The target was an AprI/Inh family metalloprotease inhibitor from Pseudomonas.

Target sequence: MASSLLLPSRESLAGQWQLSVNDGSAQICVLELCVQAPTLAGDLQCAARLLGQQPGSWEPTPDGLWLFDQEGNGLVHLNRQGTRYTASGKRGELTFSRDVRD

Starting nanobody, numbered sequentially along the chain: EVQLLESGGGEVQPGGSLRLSCAASGFTLGDYFMSWYRQAPGKQREWVSTIDPPGDTYYAESVKGRFTISRDNAKNTLYLQMSSLRAEDTAVYYCAKHELYENENGYVASTPKYWGQGTLVTVKP

Computed backbone of the complex, before any changes:
Amino acid sequence: MASSLLLPSRESLAGQWQLSVNDGSAQICVLELCVQAPTLAGDLQCAARLLGQQPGSWEPTPDGLWLFDQEGNGLVHLNRQGTRYTASGKRGELTFSRDVRD
Amino acid sequence: EVQLLESGGGEVQPGGSLRLSCAASGFTLGDYFMSWYRQAPGKQREWVSTIDPPGDTYYAESVKGRFTISRDNAKNTLYLQMSSLRAEDTAVYYCAKHELYENENGYVASTPKYWGQGTLVTVKP
């Protein structure tokens, strides 16, 4: 199956999501993707422990999702994997999902 | 070779408007995160605005509602429309091209890497 190039709308992605890394910590950060300005809310300090800096905004891309700090730096690009978004790194796999709570 | 050339700066009264331009060469501007930064005398450089490849825009809180970032991909040019200017907007404004990198945790991240020479905006007291 060829990769989809359709950009998901911010409205379709808005809501509550969970950010985690599979490094044995079992830490799960609950975040809210807000459509306006498009800001992040929720447990931003938890997210900062996983990302290295506190995220402030987000943006969908055709292949994934960017999380940004408040200075315009991209903190991580998460690749789309079905209904969730992931990034591989030295700390382990970072996962951003919401379907578990439905 | 990546080059960024800013223009459009000048003196303006409070409440006035200016449009800054950044002509890019050596790369396709619409494929990259592009930003405006500014540096006031004696202060650290601060982020102003970013436009990403799909064309979505982001703004520092201090400029929201007054500044608009845009681009013309056919002209390979980035713009910053500034309105309702205030004395605290006085600064050298820089255009920046982002690059992707691997951060300390091994994740793909993005930060400005290539900078223009800057253009001075002076808002008279």

All structures and binding effects described here were predicted by computation, and none was measured.

The first design carried N105→E in the binder's CDR3, where the asparagine had hydrogen-bonded to the backbone of target L50 and shared a backbone hydrogen bond with target K90. Predicted binding was greatly reduced, and the complex could not be modelled reliably. Glutamate is longer and charged, and it may have been a poor substitute for a neutral amide.

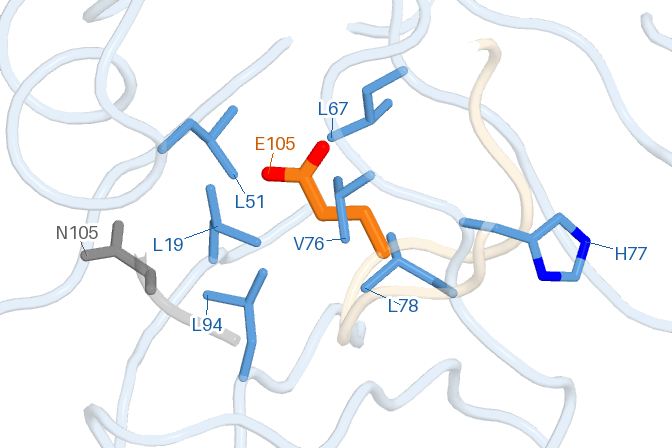
N105→E overlaid on the starting pose, with the old side chain gray, the new one orange and target residues, including L51, V76 and L94, blue. Each close-up shows one of several predicted models, with close polar atoms joined by dashes; a bond that most other predictions lack is treated as absent in the text.

Again from the starting sequence, A109→T changed a CDR3 alanine that rested against target L75. This design was expected to be a much weaker binder. With no dependable structure to inspect, one possible explanation was that the site had little room for a branched side chain.

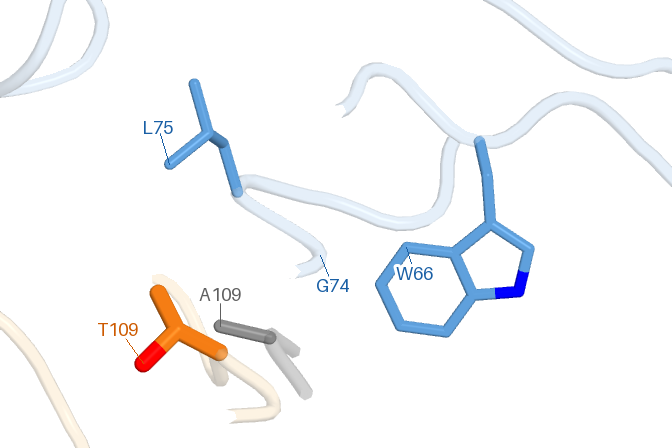
A109→T beside target W66, G74 and L75.

D56→Y/Y107→M altered two loops. In CDR2, D56 lay against the like-charged target E59. In CDR3, Y107 contacted target V76, A87, S88, G89 and L94 and hydrogen-bonded to the backbone of G92. Predicted binding was reduced, and the binder's placement became uncertain. Losing a well-surrounded aromatic ring was a plausible cause, although the effects of the two mutations could not be separated.

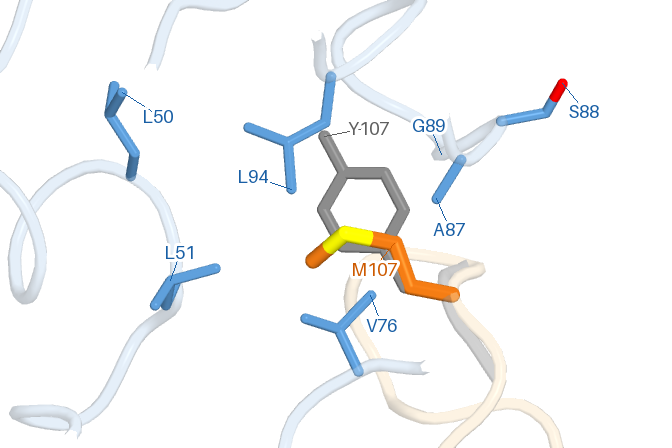
Y107→M among target V76, A87, S88, G89 and L94.

D56→S replaced the same aspartate beside target E59, this time alone. Predicted binding improved, and the design became the current lead. The serine made no persistent contact with the target, so the gain probably came from relieving repulsion between two negative charges. A mutation can help simply by removing an unfavorable interaction.

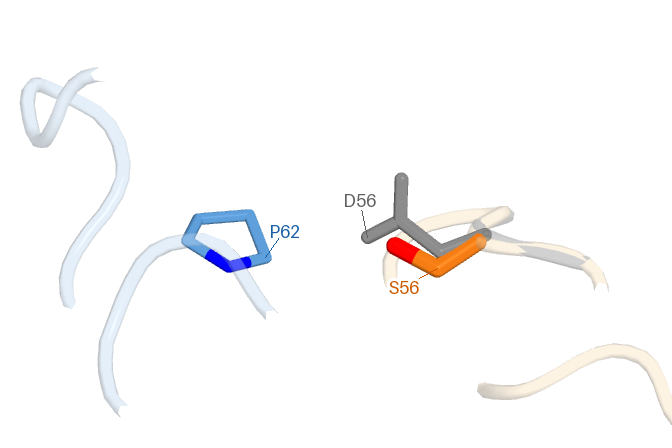
D56→S near target P62, with the two binders superimposed.

On that background, E102→D/N105→D changed two CDR3 residues. E102 had no lasting target contact, while N105 now lay against target R91 and formed backbone hydrogen bonds with both K90 and R91. The pair was expected to be a far weaker binder and gave no trustworthy pose. An acid at 105 was again a suspect, but the change at 102 could also have contributed.

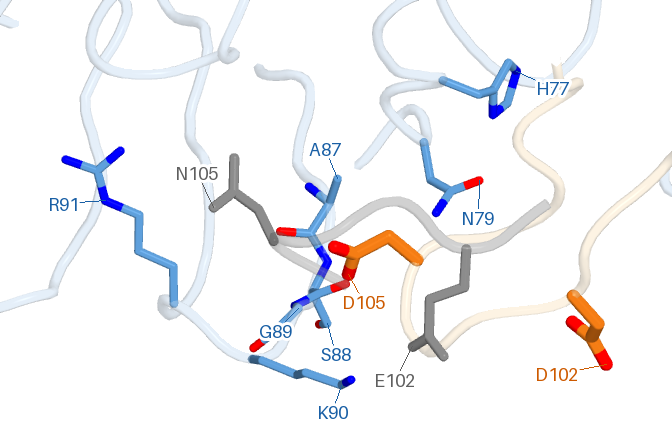
E102→D/N105→D overlaid on the earlier pose, near target H77, K90 and R91.

N105→S put a smaller, neutral side chain at the same spot by target K90 and R91. Predicted binding fell sharply. The serine kept the backbone bond to K90 but lost both interactions with R91, while binder A109 gained contact with target L75. Charge alone therefore seemed unlikely to explain the sensitivity of position 105.

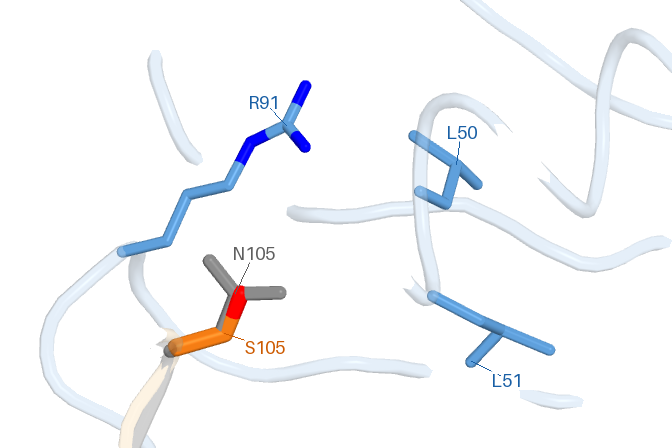
N105→S with target L50, L51 and R91.

Next came G106→R/S110→K in CDR3. G106 only grazed target S88, G89 and K90, whereas S110 sat against target W66 and made a backbone hydrogen bond with G74. Predicted binding was much reduced, with no clear binding geometry. Two long, positive side chains may have crowded the interface, or the loop may have needed glycine's flexibility.

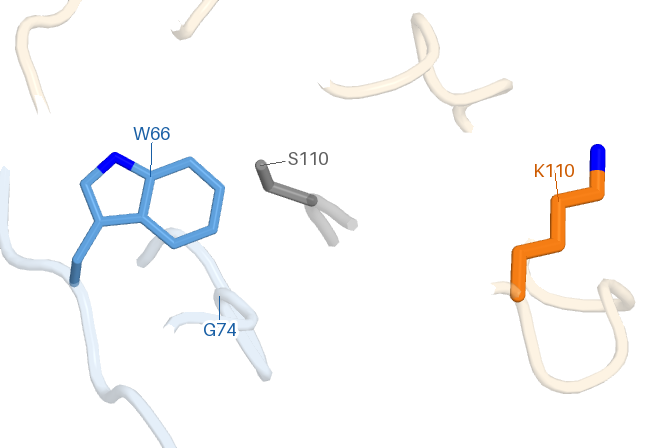
S110→K overlaid on the earlier pose, beside target W66 and G74.

N103→Y exchanged a CDR3 asparagine that hydrogen-bonded to the backbone of target L75. The result was expected to be a far weaker binder than the current lead. No reliable complex emerged, but a bulky ring would probably have struggled to reproduce the short amide's hydrogen bond.

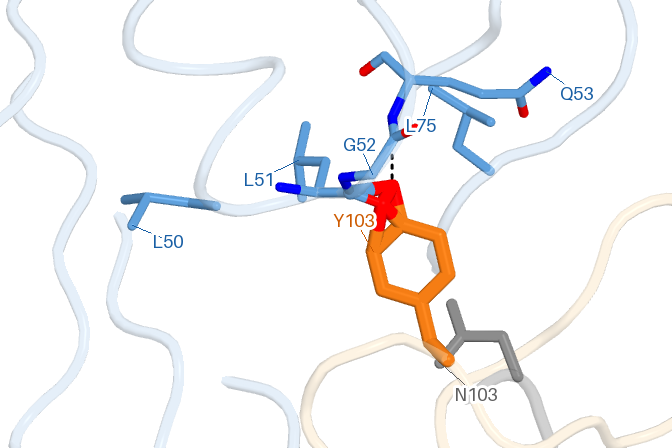
N103→Y near target L50, L51, Q53 and L75.

Y107→W enlarged the CDR3 ring that lay among target V76, A87, S88, G89 and L94 and bonded to the G92 backbone. This design was expected to be a stronger binder and became the current lead, carrying D56→S with it. Tryptophan retained target V76, A87 and L94 and reached V21 and L51. It gave up S88, G89 and the hydrogen bond, and binder N105 lost its hold on target R91. Fuller burial among nonpolar side chains apparently outweighed those losses.

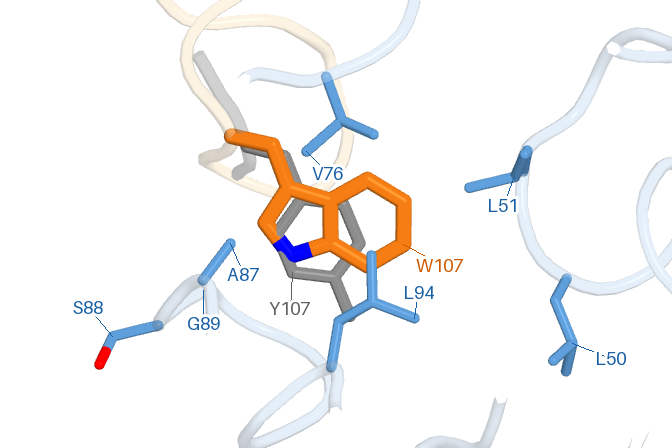
Y107→W among target L51, V76, A87 and L94.

In H98→A/S110→Y, both in CDR3, the histidine had only brushed target G72, and the serine had contacted target W66 and the G74 backbone. Predicted binding was reduced. A98 had no stable partner, while Y110 kept the serine's interactions and added packing against target N73 and G74. Elsewhere, F33 in the binder's CDR1 lost contact with target F68, suggesting that the pair had disturbed neighboring packing.

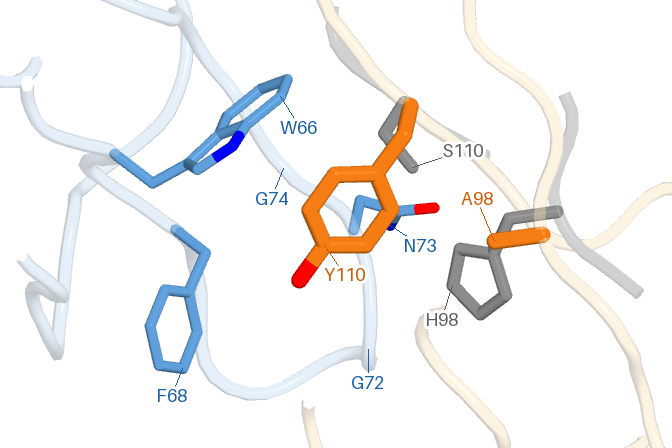
H98→A/S110→Y with target W66, F68, G72, N73 and G74.

N105→L placed a nonpolar residue of similar size where the asparagine's only steady contact was now its backbone bond with target K90. A large reduction in predicted binding followed. Leucine preserved that bond and also touched target L51, so the contacts did not explain the result.

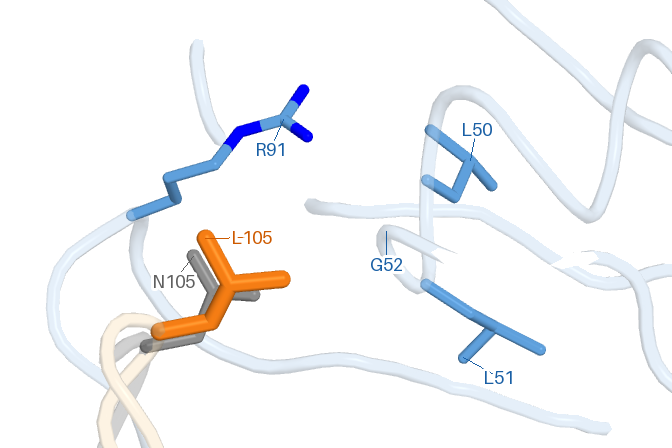
N105→L near target L50, L51, G52 and R91.

One position earlier in CDR3, E104→I replaced a glutamate in only glancing contact with target K90. The design was expected to be a much weaker binder, and its position on the target was unresolved. The glutamate may have offered a loose attraction to the lysine, or branched isoleucine may have distorted the loop.

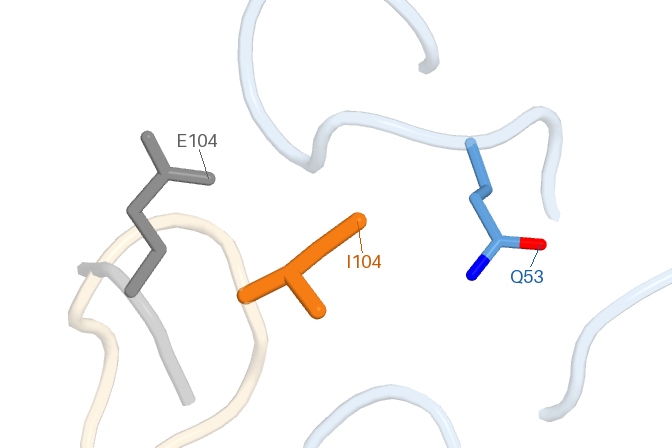
E104→I with target Q53.

A109→W introduced a large ring where alanine lightly touched target W66, G74 and L75. Predicted binding dropped steeply, and no convincing pose was found. Together with the threonine design, this suggested that position 109 needed to stay small.

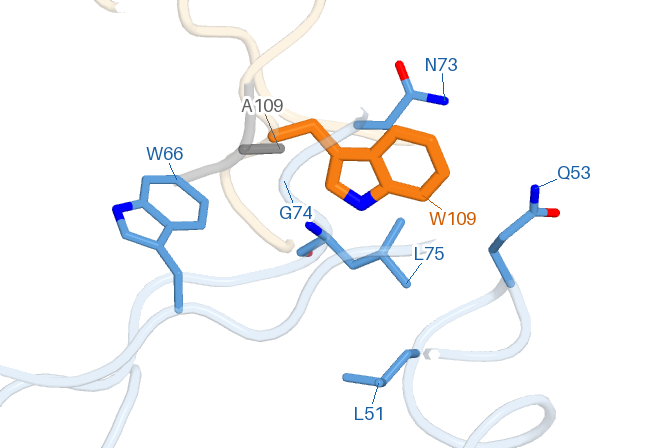
A109→W near target W66, N73, G74 and L75.

N105→L/P112→Q combined leucine at the position bonded to target K90 with replacement of a CDR3 proline that skimmed target N73. Predicted binding was far below that of the current lead. L105 behaved as before, and Q112 hydrogen-bonded to N73 through both backbone and side chain. Binder E104 and S110 gained hydrogen bonds to target K90 and G74, respectively. However, binder D52 came close to the like-charged target E59, binder Y58 lost target F68, and binder W107 lost target V21. The added bonds apparently could not offset these shifts or the cost of leucine.

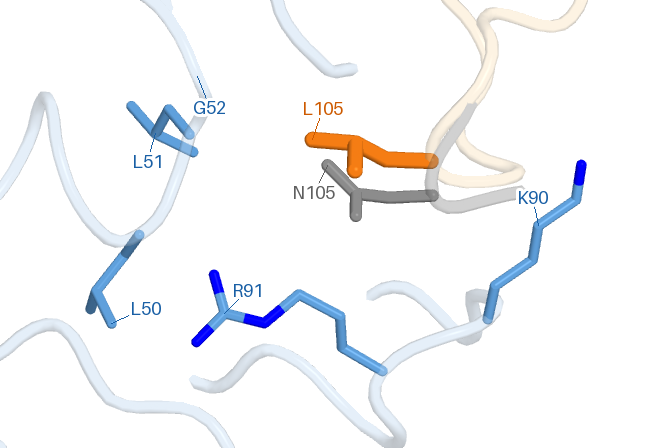
N105→L beside target L50, L51, K90 and R91.

V108→M/A109→V changed adjacent CDR3 residues. V108 leaned on target H77 and shared a backbone hydrogen bond with it, while A109 made only faint contacts. This design was expected to be a weaker binder. M108 kept the bond but not the packing, and V109 pressed against target L75. Binder N103 and T111 lost their hydrogen bonds to target L75 and N73, and binder W107 lost target V21. The extra bulk may have displaced the loop, though neither mutation could be singled out.

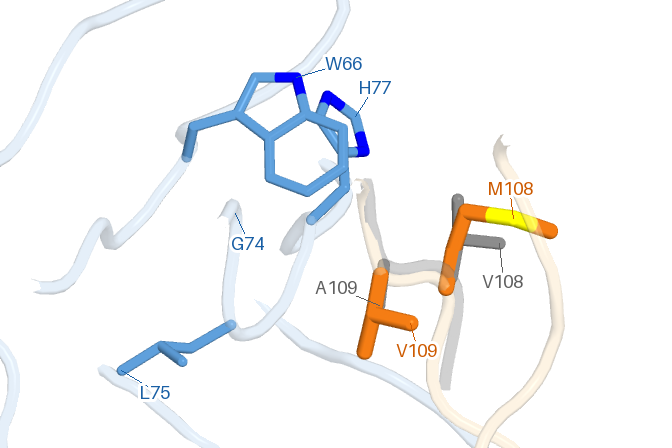
V108→M/A109→V with target W66, G74, L75 and H77.

D52→L/Y58→Q lay in CDR2. D52 had no consistent contact in the current lead, although it had been near target E59 at the start, and Y58 rested on target E59 and F68. Predicted binding was greatly improved, making this the current lead. L52 packed against E59 and F68, while Q58 kept the F68 contact and hydrogen-bonded to target S57, E59 and the backbone of target W58. Binder S56 now touched E59 too, and the backbones of binder T57 and E104 bonded to target R10 and K90, respectively, although binder W107 lost target V21. Removing another acid near E59 while supplying an amide partner probably suited this strand, but the credit belonged to the pair.

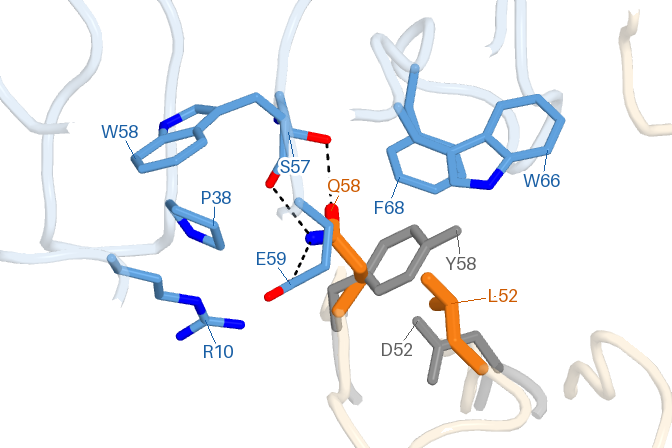
D52→L/Y58→Q with target R10, S57, W58, E59 and F68.

S110→V/T111→Y replaced two small polar CDR3 residues. S110 contacted target W66 and the G74 backbone, and T111 hydrogen-bonded to target N73. The design was expected to be a much weaker binder and could not be placed with confidence. Added bulk or loss of the N73 bond may have been responsible.

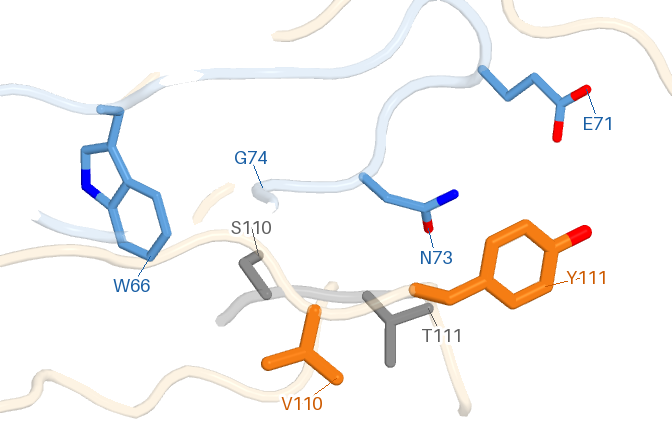
S110→V/T111→Y overlaid on the earlier pose, near target W66, E71, N73 and G74.

The best design overall carried D52→L/D56→S/Y58→Q/Y107→W. It was expected to be a far stronger binder than the starting nanobody, and its interface was modelled with confidence.

Final sequence: EVQLLESGGGEVQPGGSLRLSCAASGFTLGDYFMSWYRQAPGKQREWVSTILPPGSTQYAESVKGRFTISRDNAKNTLYLQMSSLRAEDTAVYYCAKHELYENENGWVASTPKYWGQGTLVTVKP

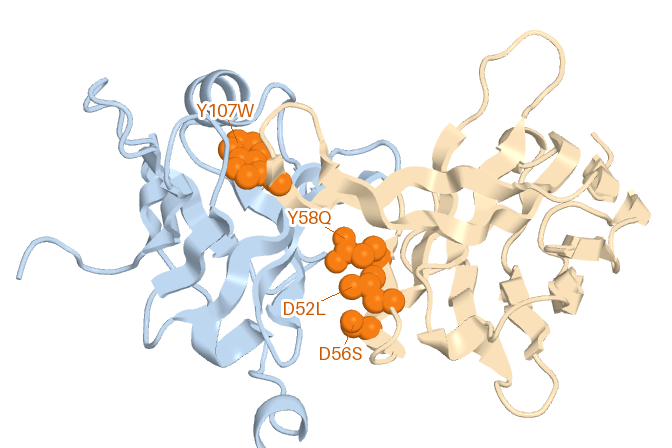
The whole final complex, with the target pale blue, the binder pale orange and side chains that differ from the start as orange spheres.

Taken together, the predictions favored a CDR2 without negative charge facing target E59: a small neutral serine at 56, and nonpolar leucine at 52 paired with hydrogen-bonding glutamine at 58. In CDR3 they favored a large aromatic residue at 107, with tryptophan preferred to tyrosine against target L51, V76, A87 and L94. Unchanged binder residues supported these sites, with F33 on target W66 and F68, L100 on target W66, and framework Y37 and W47 at the target's E71 loop, although no alternatives were tried there.

Elsewhere in CDR3, the predictions favored preserving the hydrogen bonds from binder N103, E104, N105, V108, S110 and T111 to target N73, G74, L75, H77 and K90. Many ran through the backbone and so probably depended on loop shape. Single mutations supported keeping asparagine at 103 and 105, glutamate at 104 and a small alanine at 109, while the evidence at 106, 108, 110 and 111 came only from paired mutations. The changes to avoid, by these predictions, were acids near target E59, replacement of binder N105, and extra bulk along binder positions 108 to 111, even where a substitution added contacts of its own.